# Fitting an antibody to a chloroplastic 20 kDa chaperonin

A tyrosine sits in a loop of the target, touched by three light-chain residues of the starting antibody Fv, while the heavy chain rests on a largely hydrophobic patch. The target is the chloroplastic 20 kDa chaperonin from Heterotrichida, or possibly one domain of it.

Target sequence: MFSQFRKFTPLLNRVVIKRLDAPKKSAGGILLPESAEKDLQVGEVVSAGPGTHDDYGNFQEIGVKAGQKVLLPAYGGQAFEFQDQKYTIYKDSEILAVLE

Starting design: VH: EVQLVQSGAEVKKPGSSVKVSCKASGGSFLYKAYSWVRQAPGQGLEWMGGIVPIIGLANYAQKFQGRVTITADESTSTAYMELSSLRSEDTAVYYCARQLTPIHLRLASWGQGTLVTVSS VL: NFMLTQPHSVSESPGKTVTISCTRSSGSSDSLRFYWYQQRPGSAPTTVIYRDSGRPSGVPDRFSGSIDSSSNSASLTISGLKTEDEADYYCQSGEIVKRYLVFGGGTKLTVL

A model of the two together, with the target as the first chain:
């Protein structure tokens, strides 16, 4: 019986996402064109890593936090299951928008 | 590494429209964010709006809402800004600029600028 | 819906230090990040500071950025001033969720 469990904390600039069903209408005020529905997905940030060093060697804090809804490309990310729940890990650079 | 090349200078009459292009080369066009920033002679920088091409929807500064249209053409890797109902105070250099990621707000690369002159 | 306020001009002698302030008129829950751009006449702006204090490659370490969250402001500091630092400097911030950007009015730096 899994009564208690610690939250995933990804490393570097990685973000753990729980994908949401693709809405018929955009969430968070973004109107998705019909052609973009196949190419885009909405997710919720479950947890985010601390950040990573960029190409200039400067540390960049991650730009999202748990609870935010985000727009993502339909492809990419690393899917995994944990306790019968599906999650996907993305890099913060793959996030296209913050919805709310 | 990415170059933003804008269309050439234009002279327009009041009441007309102008459409400025910004062609991106080298790298992904579809997943970046592009902004339009103008600068009237002797004045500061003014953000007009931006777009993320894969989303296909633009956001506009309130001052320009209703007069500006920002679009992107994936097949040519080109962003466009169209400003309608031109007035003499719209005389400015119009820049396109690119964010490194859509959620990081730095304008990392800038086009060369396009002078639009509105005179009668 | 906020504004960024900068001094209109600042001046200082070569070798000295100058600080340019940038104050937001109101806070935002999703952004207290500031960006600084240098613009010489006839040229497009270039980044000198990003996300409060980061420097792109090629920007000398005599350029530094800082924030003061209690006053909702940022500062660009240029030490060891050189005549080539004479330019217009703009701060920029914005809101990630609503995805809009705001520039300060700009500061003309004169190196006497």
């Amino acid at each position: 019986m899994f009564s208690q469990f610690r939250k995933f904390t990804p490393l570097l600039n990685r973000v753990v996402i729980k994908r949401l069903d693709a809405p018929k209408k955009s969430a968070g005020g973004i109107l998705l064109p019909e052609s973009a529905e196949k190419d885009l997905q909405v997710g919720e940030v479950v947890s985010a890593g601390p950040g990573t060093h960029d190409d200039y060697g400067n540390f960049q804090e991650i730009g999202v936090k748990a609870g935010q809804k985000v727009l993502l490309p339909a492809y990419g990310g690393q899917a995994f299951e944990f306790q019968d729940q599906k999650y996907t890990i993305y890099k913060d650079s793959e996030i296209l928008a913050v919805l709310e | 590494e990415v170059q933003l090349v804008q269309s050439g200078a234009e002279v327009k009459k009041p009441g007309s429209s102008v459409k400025v292009s910004c062609k991106a080369s080298g790298g992904s066009f579809l997943y970046k964010a592009y902004s339009w920033v103008r600068q009237a002679p002797g004045q500061g920088l003014e953000w007009m709006g931006g777009i993320v091409p894969i989303i296909g929807l633009a956001n506009y500064a309130q001052k320009f809402q209703g007069r500006v249209t920002i679009t992107a053409d994936e097949s040519t890797s080109t962003a466009y800004m169209e400003l309608s109902s031109l007035r003499s105070e719209d005389t400015a250099v119009y820049y396109c600029a690119r964010q490194l990621t859509p959620i990081h707000l730095r304008l990392a690369s800038w086009g060369q600028g396009t002078l639009v002159t509105v005179s009668s | 819906n906020f504004m960024l306020t900068q001094p209109h001009s600042v001046s200082e002698s070569p070798g000295k230090t100058v600080t340019i302030s940038c104050t937001r008129s109101s806070g935002s829950s999703d952004s207290l990040r500031f960006y600084w751009y240098q613009q010489r006449p006839g040229s497009a702006p270039t980044t000198v500071i990003y996300r409060d204090s980061g420097r792109p490659s090629g920007v000398p370490d005599r350029f530094s950025g800082s924030i003061d969250s209690s006053s909702n402001s940022a500062s660009l500091t240029i030490s060891g001033l050189k005549t080539e630092d004479e330019a217009d400097y703009y701060c920029q911030s914005g809101e990630i969720v609503k995805r809009y950007l705001v520039f300060g009015g700009g500061t003309k730096l004169t190196v006497l």

All structures and binding outcomes here are computational predictions, not measured results. HC and LC mark the binder's heavy and light chains, numbered sequentially rather than by an antibody convention.

## The light chain's second loop

What does LC Arg55Gly do, given that this CDR-L2 arginine hydrogen-bonds through its backbone to target Asn58?

Result: The modelled interaction gets stronger, and this mutant becomes the running best. The glycine only grazes target His53 and Gly57, but the pose shifts. HC Leu100 now meets target Asp54 and Gln60, and HC His104 meets target Asp92, while LC Tyr50 gives up several contacts. A small, flexible residue may let the whole antibody settle differently.

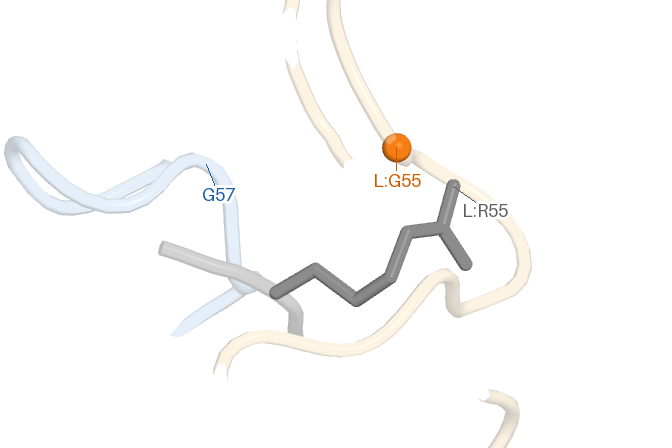
LC Arg55Gly near target Gly57, with the old binder laid onto the new pose (old side chain gray, new orange, target blue). The close-ups each come from a single predicted structure, whose polar contacts are dashed; a bond that most other predictions lack is treated as absent in the text.

LC Asp52 hydrogen-bonds to the backbone of target Phe59. How does LC Asp52Ile fare?

Result: The edit is predicted to be tolerated, with no clear gain, so aspartate stays. Isoleucine lies against target Asn58 and Phe59, perhaps offsetting the loss of the hydrogen bond and of heavy-chain contacts with target Asn58 and Gln60.

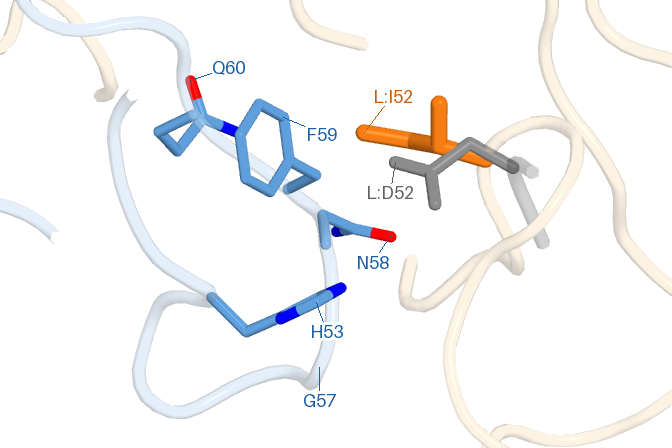
LC Asp52Ile beside target Asn58, Phe59 and Gln60.

## The heavy-chain loops and the light-chain flank

HC Leu57 has no steady contact, while HC His104 hydrogen-bonds to target Asp92 and the backbone of target Glu61. What follows from HC Leu57Thr/His104Asn?

Result: The pair comes out ahead in the prediction, and both edits are carried forward. The threonine also lacks a steady partner, and the asparagine hydrogen-bonds to target Gln60. That new bond is a plausible cause, but neither edit is tested alone.

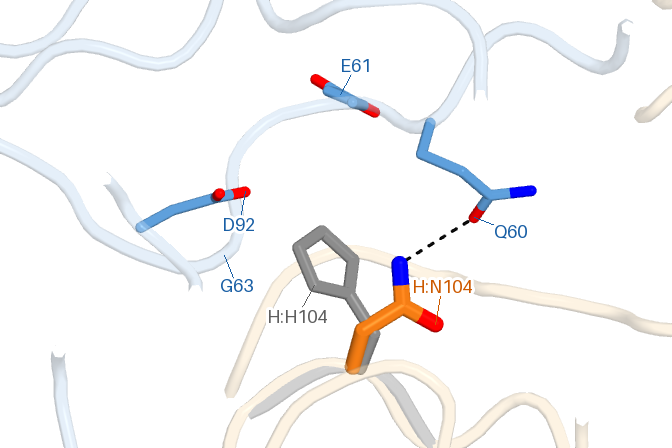
HC His104Asn with target Gln60, Glu61, Gly63 and Asp92.

HC Ile55 rests on target Leu71 and Leu96, and LC Pro56 on target His53. What happens with HC Ile55Leu/LC Pro56Tyr?

Result: The modelled interface deteriorates, and neither edit is kept. The leucine only brushes the hydrophobic patch, the tyrosine retains target His53, and LC Val59 loses target Gly57. Isoleucine's branching may fit the patch better, although either edit could be responsible.

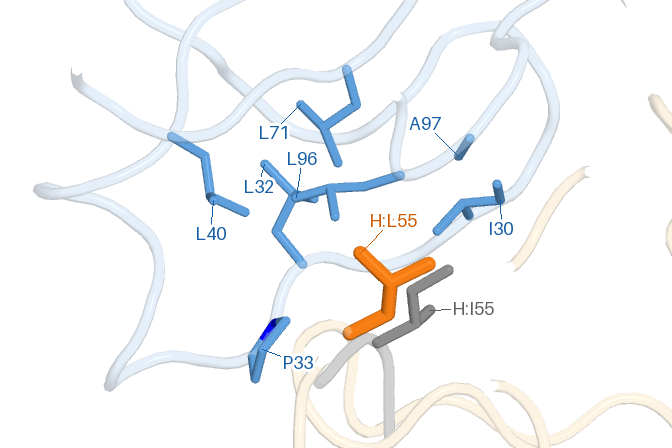
HC Ile55Leu among target residues including Leu40, Leu71 and Leu96.

HC Thr57 has no steady partner. Does HC Thr57Ile make a difference?

Result: The prediction is about the same, and threonine remains. Isoleucine reaches target Pro33 while LC Pro56 loses target His53, so the changes may cancel.

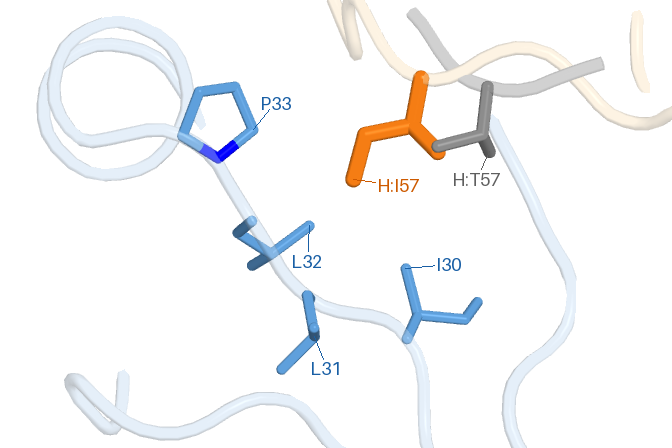
HC Thr57Ile beside target Ile30, Leu31, Leu32 and Pro33.

How does LC Pro56Leu fare, replacing the proline that touches target His53?

Result: It comes out level in the prediction and is not adopted. Leucine makes no lasting contact, which suggests that touching target His53 contributes little.

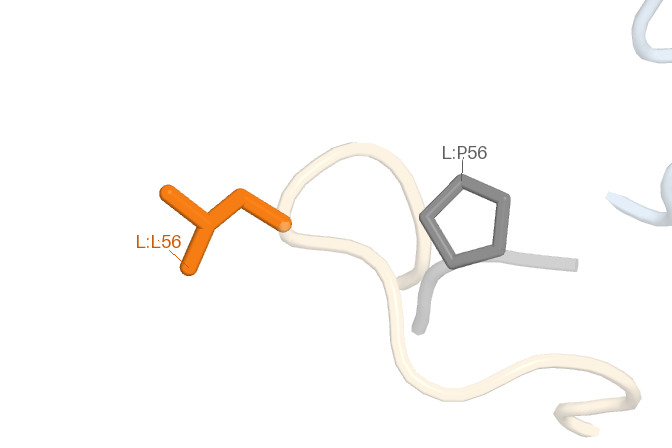
LC Pro56Leu, with the old binder laid onto the new pose and no target residue close enough to draw.

In CDR-L1, LC Arg33 forms a salt bridge with target Glu61 and hydrogen-bonds to the backbone of target Glu61 and Ile62. What is the effect of LC Arg33Asn?

Result: The modelled interaction gets weaker, so arginine stays. Asparagine scarcely reaches the glutamate, and contacts with target Gly57, Gln60 and Pro73 disappear elsewhere. This acidic spot probably calls for arginine's length and positive charge.

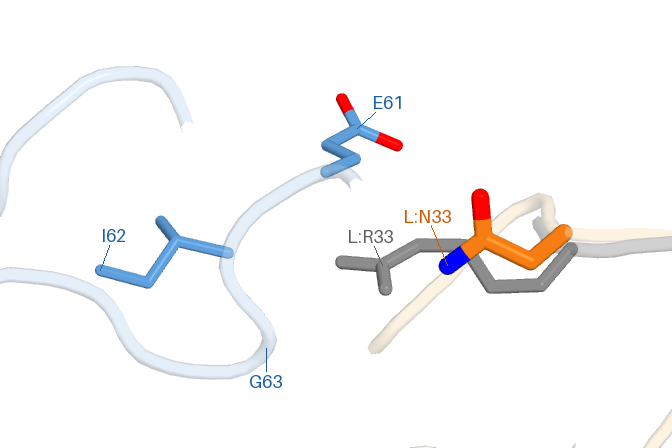
LC Arg33Asn with target Glu61, Ile62 and Gly63.

## Around the heavy chain's third loop

HC Thr101 sits against Ser93, in a helix of the target. What does HC Thr101Asn do?

Result: The edit is predicted to be severely damaging and is dropped. The model cannot place the antibody reliably, leaving no contacts to interpret. Threonine's compact, branched shape may matter here.

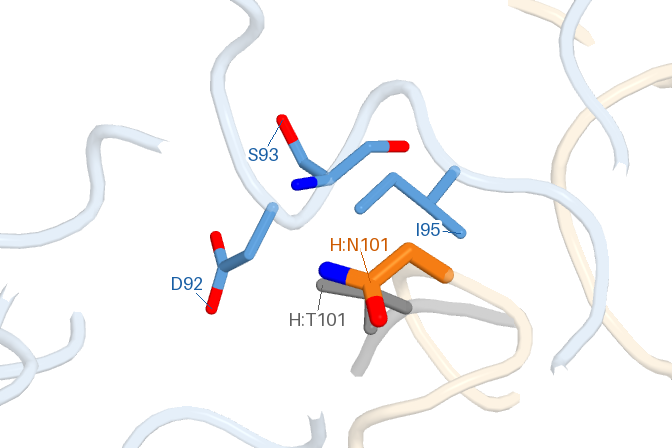
HC Thr101Asn laid onto the earlier design's pose, near target Asp92, Ser93 and Ile95.

HC Pro102 lies on target Leu96, and LC Asp52 bonds to the backbone of target Phe59. Where does HC Pro102Phe/LC Asp52Leu land?

Result: It comes out far behind in the prediction, without a dependable pose, and the running best stands. Since isoleucine is tolerated at LC position 52, suspicion falls on replacing a loop-stiffening proline with a bulky ring, but this mutant cannot separate the edits.

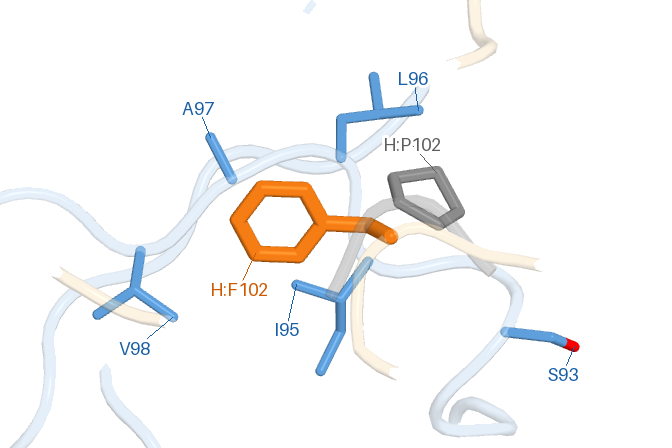
HC Pro102Phe near target Ser93, Ile95, Leu96, Ala97 and Val98.

HC Leu100 leans on target Asp54 and Gln60. What comes of HC Leu100Asp?

Result: The modelled interface deteriorates, and leucine is retained. Aspartate merely skims target Tyr56. Other contacts rearrange, with gains at target Tyr56 and Asn58 and losses at target Gly57, Pro73 and Ala97. Repulsion from target Asp54 is a likely cause.

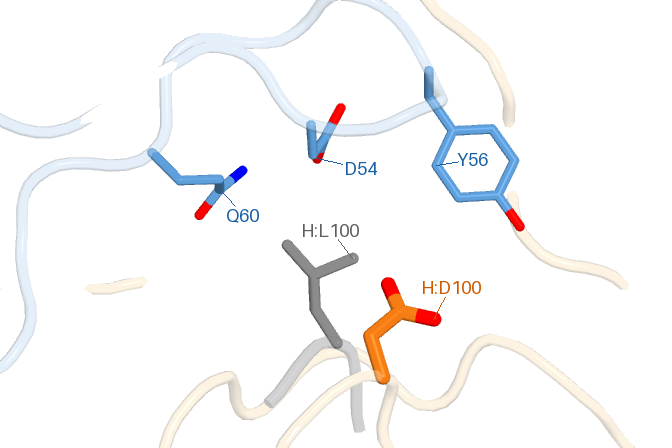
HC Leu100Asp with target Asp54, Tyr56 and Gln60.

HC Asn104 hydrogen-bonds to target Gln60. How does HC Asn104Glu compare?

Result: The modelled interaction gets much weaker, and the edit is discarded. Glutamate finds no steady partner, the pose shifts, and neighbouring loop residues lose target Asn58, Gln60 and Gly63. A negative charge is probably unwelcome near target Glu61 and Asp92.

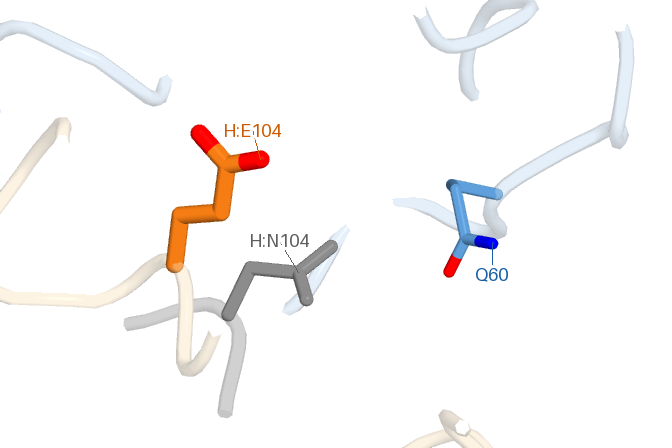
HC Asn104Glu beside target Gln60.

## The heavy chain's first loop

HC Leu30 makes no steady contact with the target. What does HC Leu30Arg change?

Result: The edit is predicted to be advantageous and joins the running best. Arginine forms a salt bridge with target Asp39, which HC Ile54 now touches too. HC Thr57 also settles against target Leu31 and hydrogen-bonds to its backbone. The charge pair may draw this edge of the interface together.

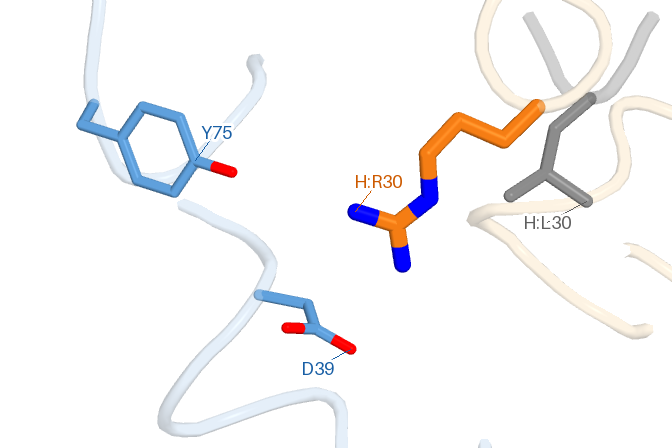
HC Leu30Arg with target Asp39 and Tyr75.

## The third loops of both chains

What happens when HC Thr101Glu replaces the threonine lying against target Ser93?

Result: This mutant comes out behind in the prediction, so threonine stays. Glutamate still touches the serine, but HC Leu100 loses target Gln60. Nearby target Asp92 may repel the glutamate, yet neutral asparagine fares worse, so shape is the likelier common explanation.

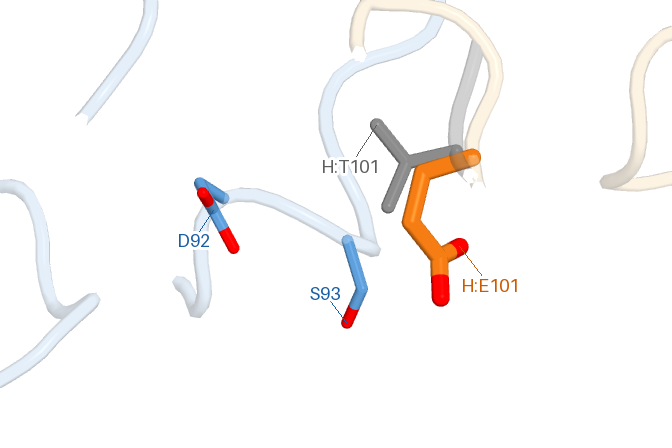
HC Thr101Glu beside target Asp92 and Ser93.

HC Asn104Tyr replaces the amide that bonds to target Gln60. How does the ring fare?

Result: It is predicted to be tolerated, and the running best is unchanged. Tyrosine rests against target Gly63 and Asp92, hydrogen-bonding to the glycine's backbone and to the aspartate. Contacts lost elsewhere, with target Tyr56, Gln60 and Ile62, may balance these gains.

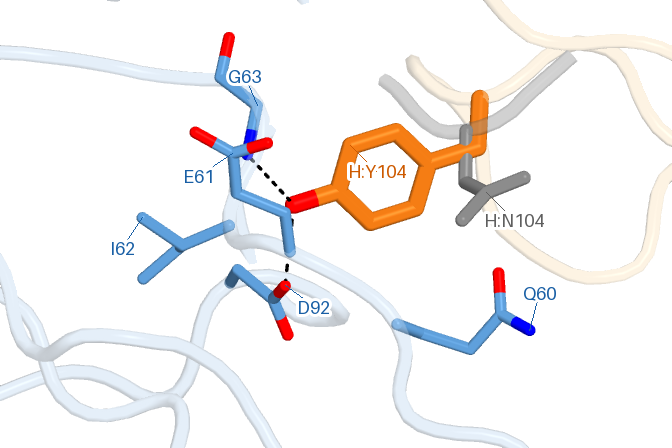
HC Asn104Tyr with target Gln60, Gly63 and Asp92.

LC Ile96 touches target Val98. Does LC Ile96Leu alter the outcome?

Result: The modelled interaction holds roughly steady, and isoleucine is kept. Leucine touches target Gly63 as well as Val98, and HC Ile103 gains target Asp92. Either hydrophobic isomer seems to serve.

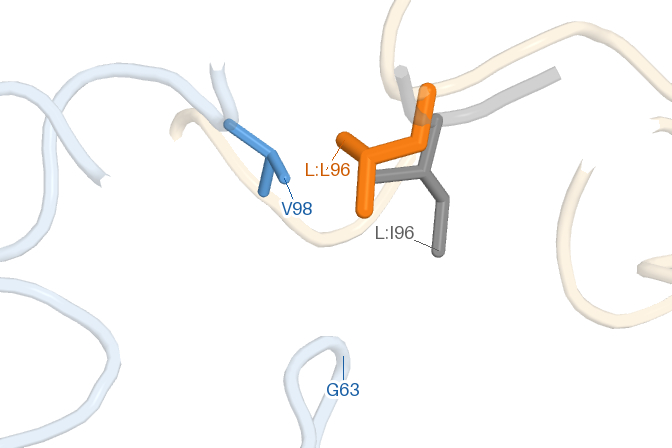
LC Ile96Leu with target Gly63 and Val98.

What does HC Leu100Ser do, removing the side chain that meets target Asp54 and Gln60?

Result: The prediction hardly moves, and leucine stays. Serine has no steady contact, so the leucine's packing appears dispensable. This supports charge as the reason aspartate does poorly here.

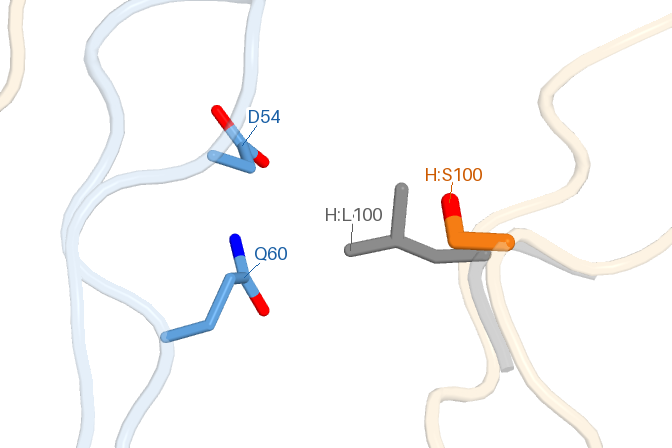
HC Leu100Ser near target Asp54 and Gln60.

## The whole interface

The overall best design carries HC Leu30Arg/Leu57Thr/His104Asn and LC Arg55Gly. It comes out far ahead of the start in the prediction, with a confidently modelled interface.

Final design: VH: EVQLVQSGAEVKKPGSSVKVSCKASGGSFRYKAYSWVRQAPGQGLEWMGGIVPIIGTANYAQKFQGRVTITADESTSTAYMELSSLRSEDTAVYYCARQLTPINLRLASWGQGTLVTVSS VL: NFMLTQPHSVSESPGKTVTISCTRSSGSSDSLRFYWYQQRPGSAPTTVIYRDSGGPSGVPDRFSGSIDSSSNSASLTISGLKTEDEADYYCQSGEIVKRYLVFGGGTKLTVL

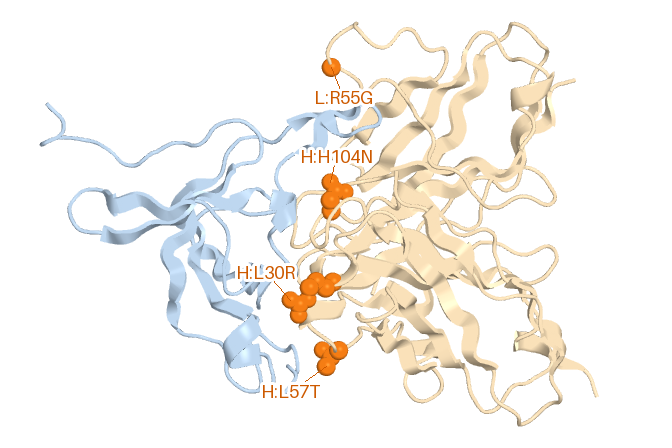
The final complex, with the target pale blue, the binder pale orange and side chains that differ from the start as orange spheres.

The predictions favor a hydrophobic centre flanked by positive charges. HC Ile54, Ile55, Pro102 and Ile103, with LC Ile96 and Val97, cover the patch around target Leu96 and Val98. HC Arg30 pairs with target Asp39, and LC Arg33 reaches the backbone of target Glu61 and Ile62. HC Arg106 pairs with target Asp54 and joins HC Ala108, LC Thr47 and LC Ile49 around the loop tyrosine, target Tyr56, although no edit tests that cluster.

The predictions also favor glycine at LC position 55, compact threonine at HC position 101, and uncharged side chains at HC positions 100 (leucine or serine) and 104 (asparagine or tyrosine). They argue against acidic residues at HC positions 100, 101 and 104, and against trading LC Arg33 for a short amide. HC Ile55 and Pro102 look safest left alone, though that evidence comes only from paired edits.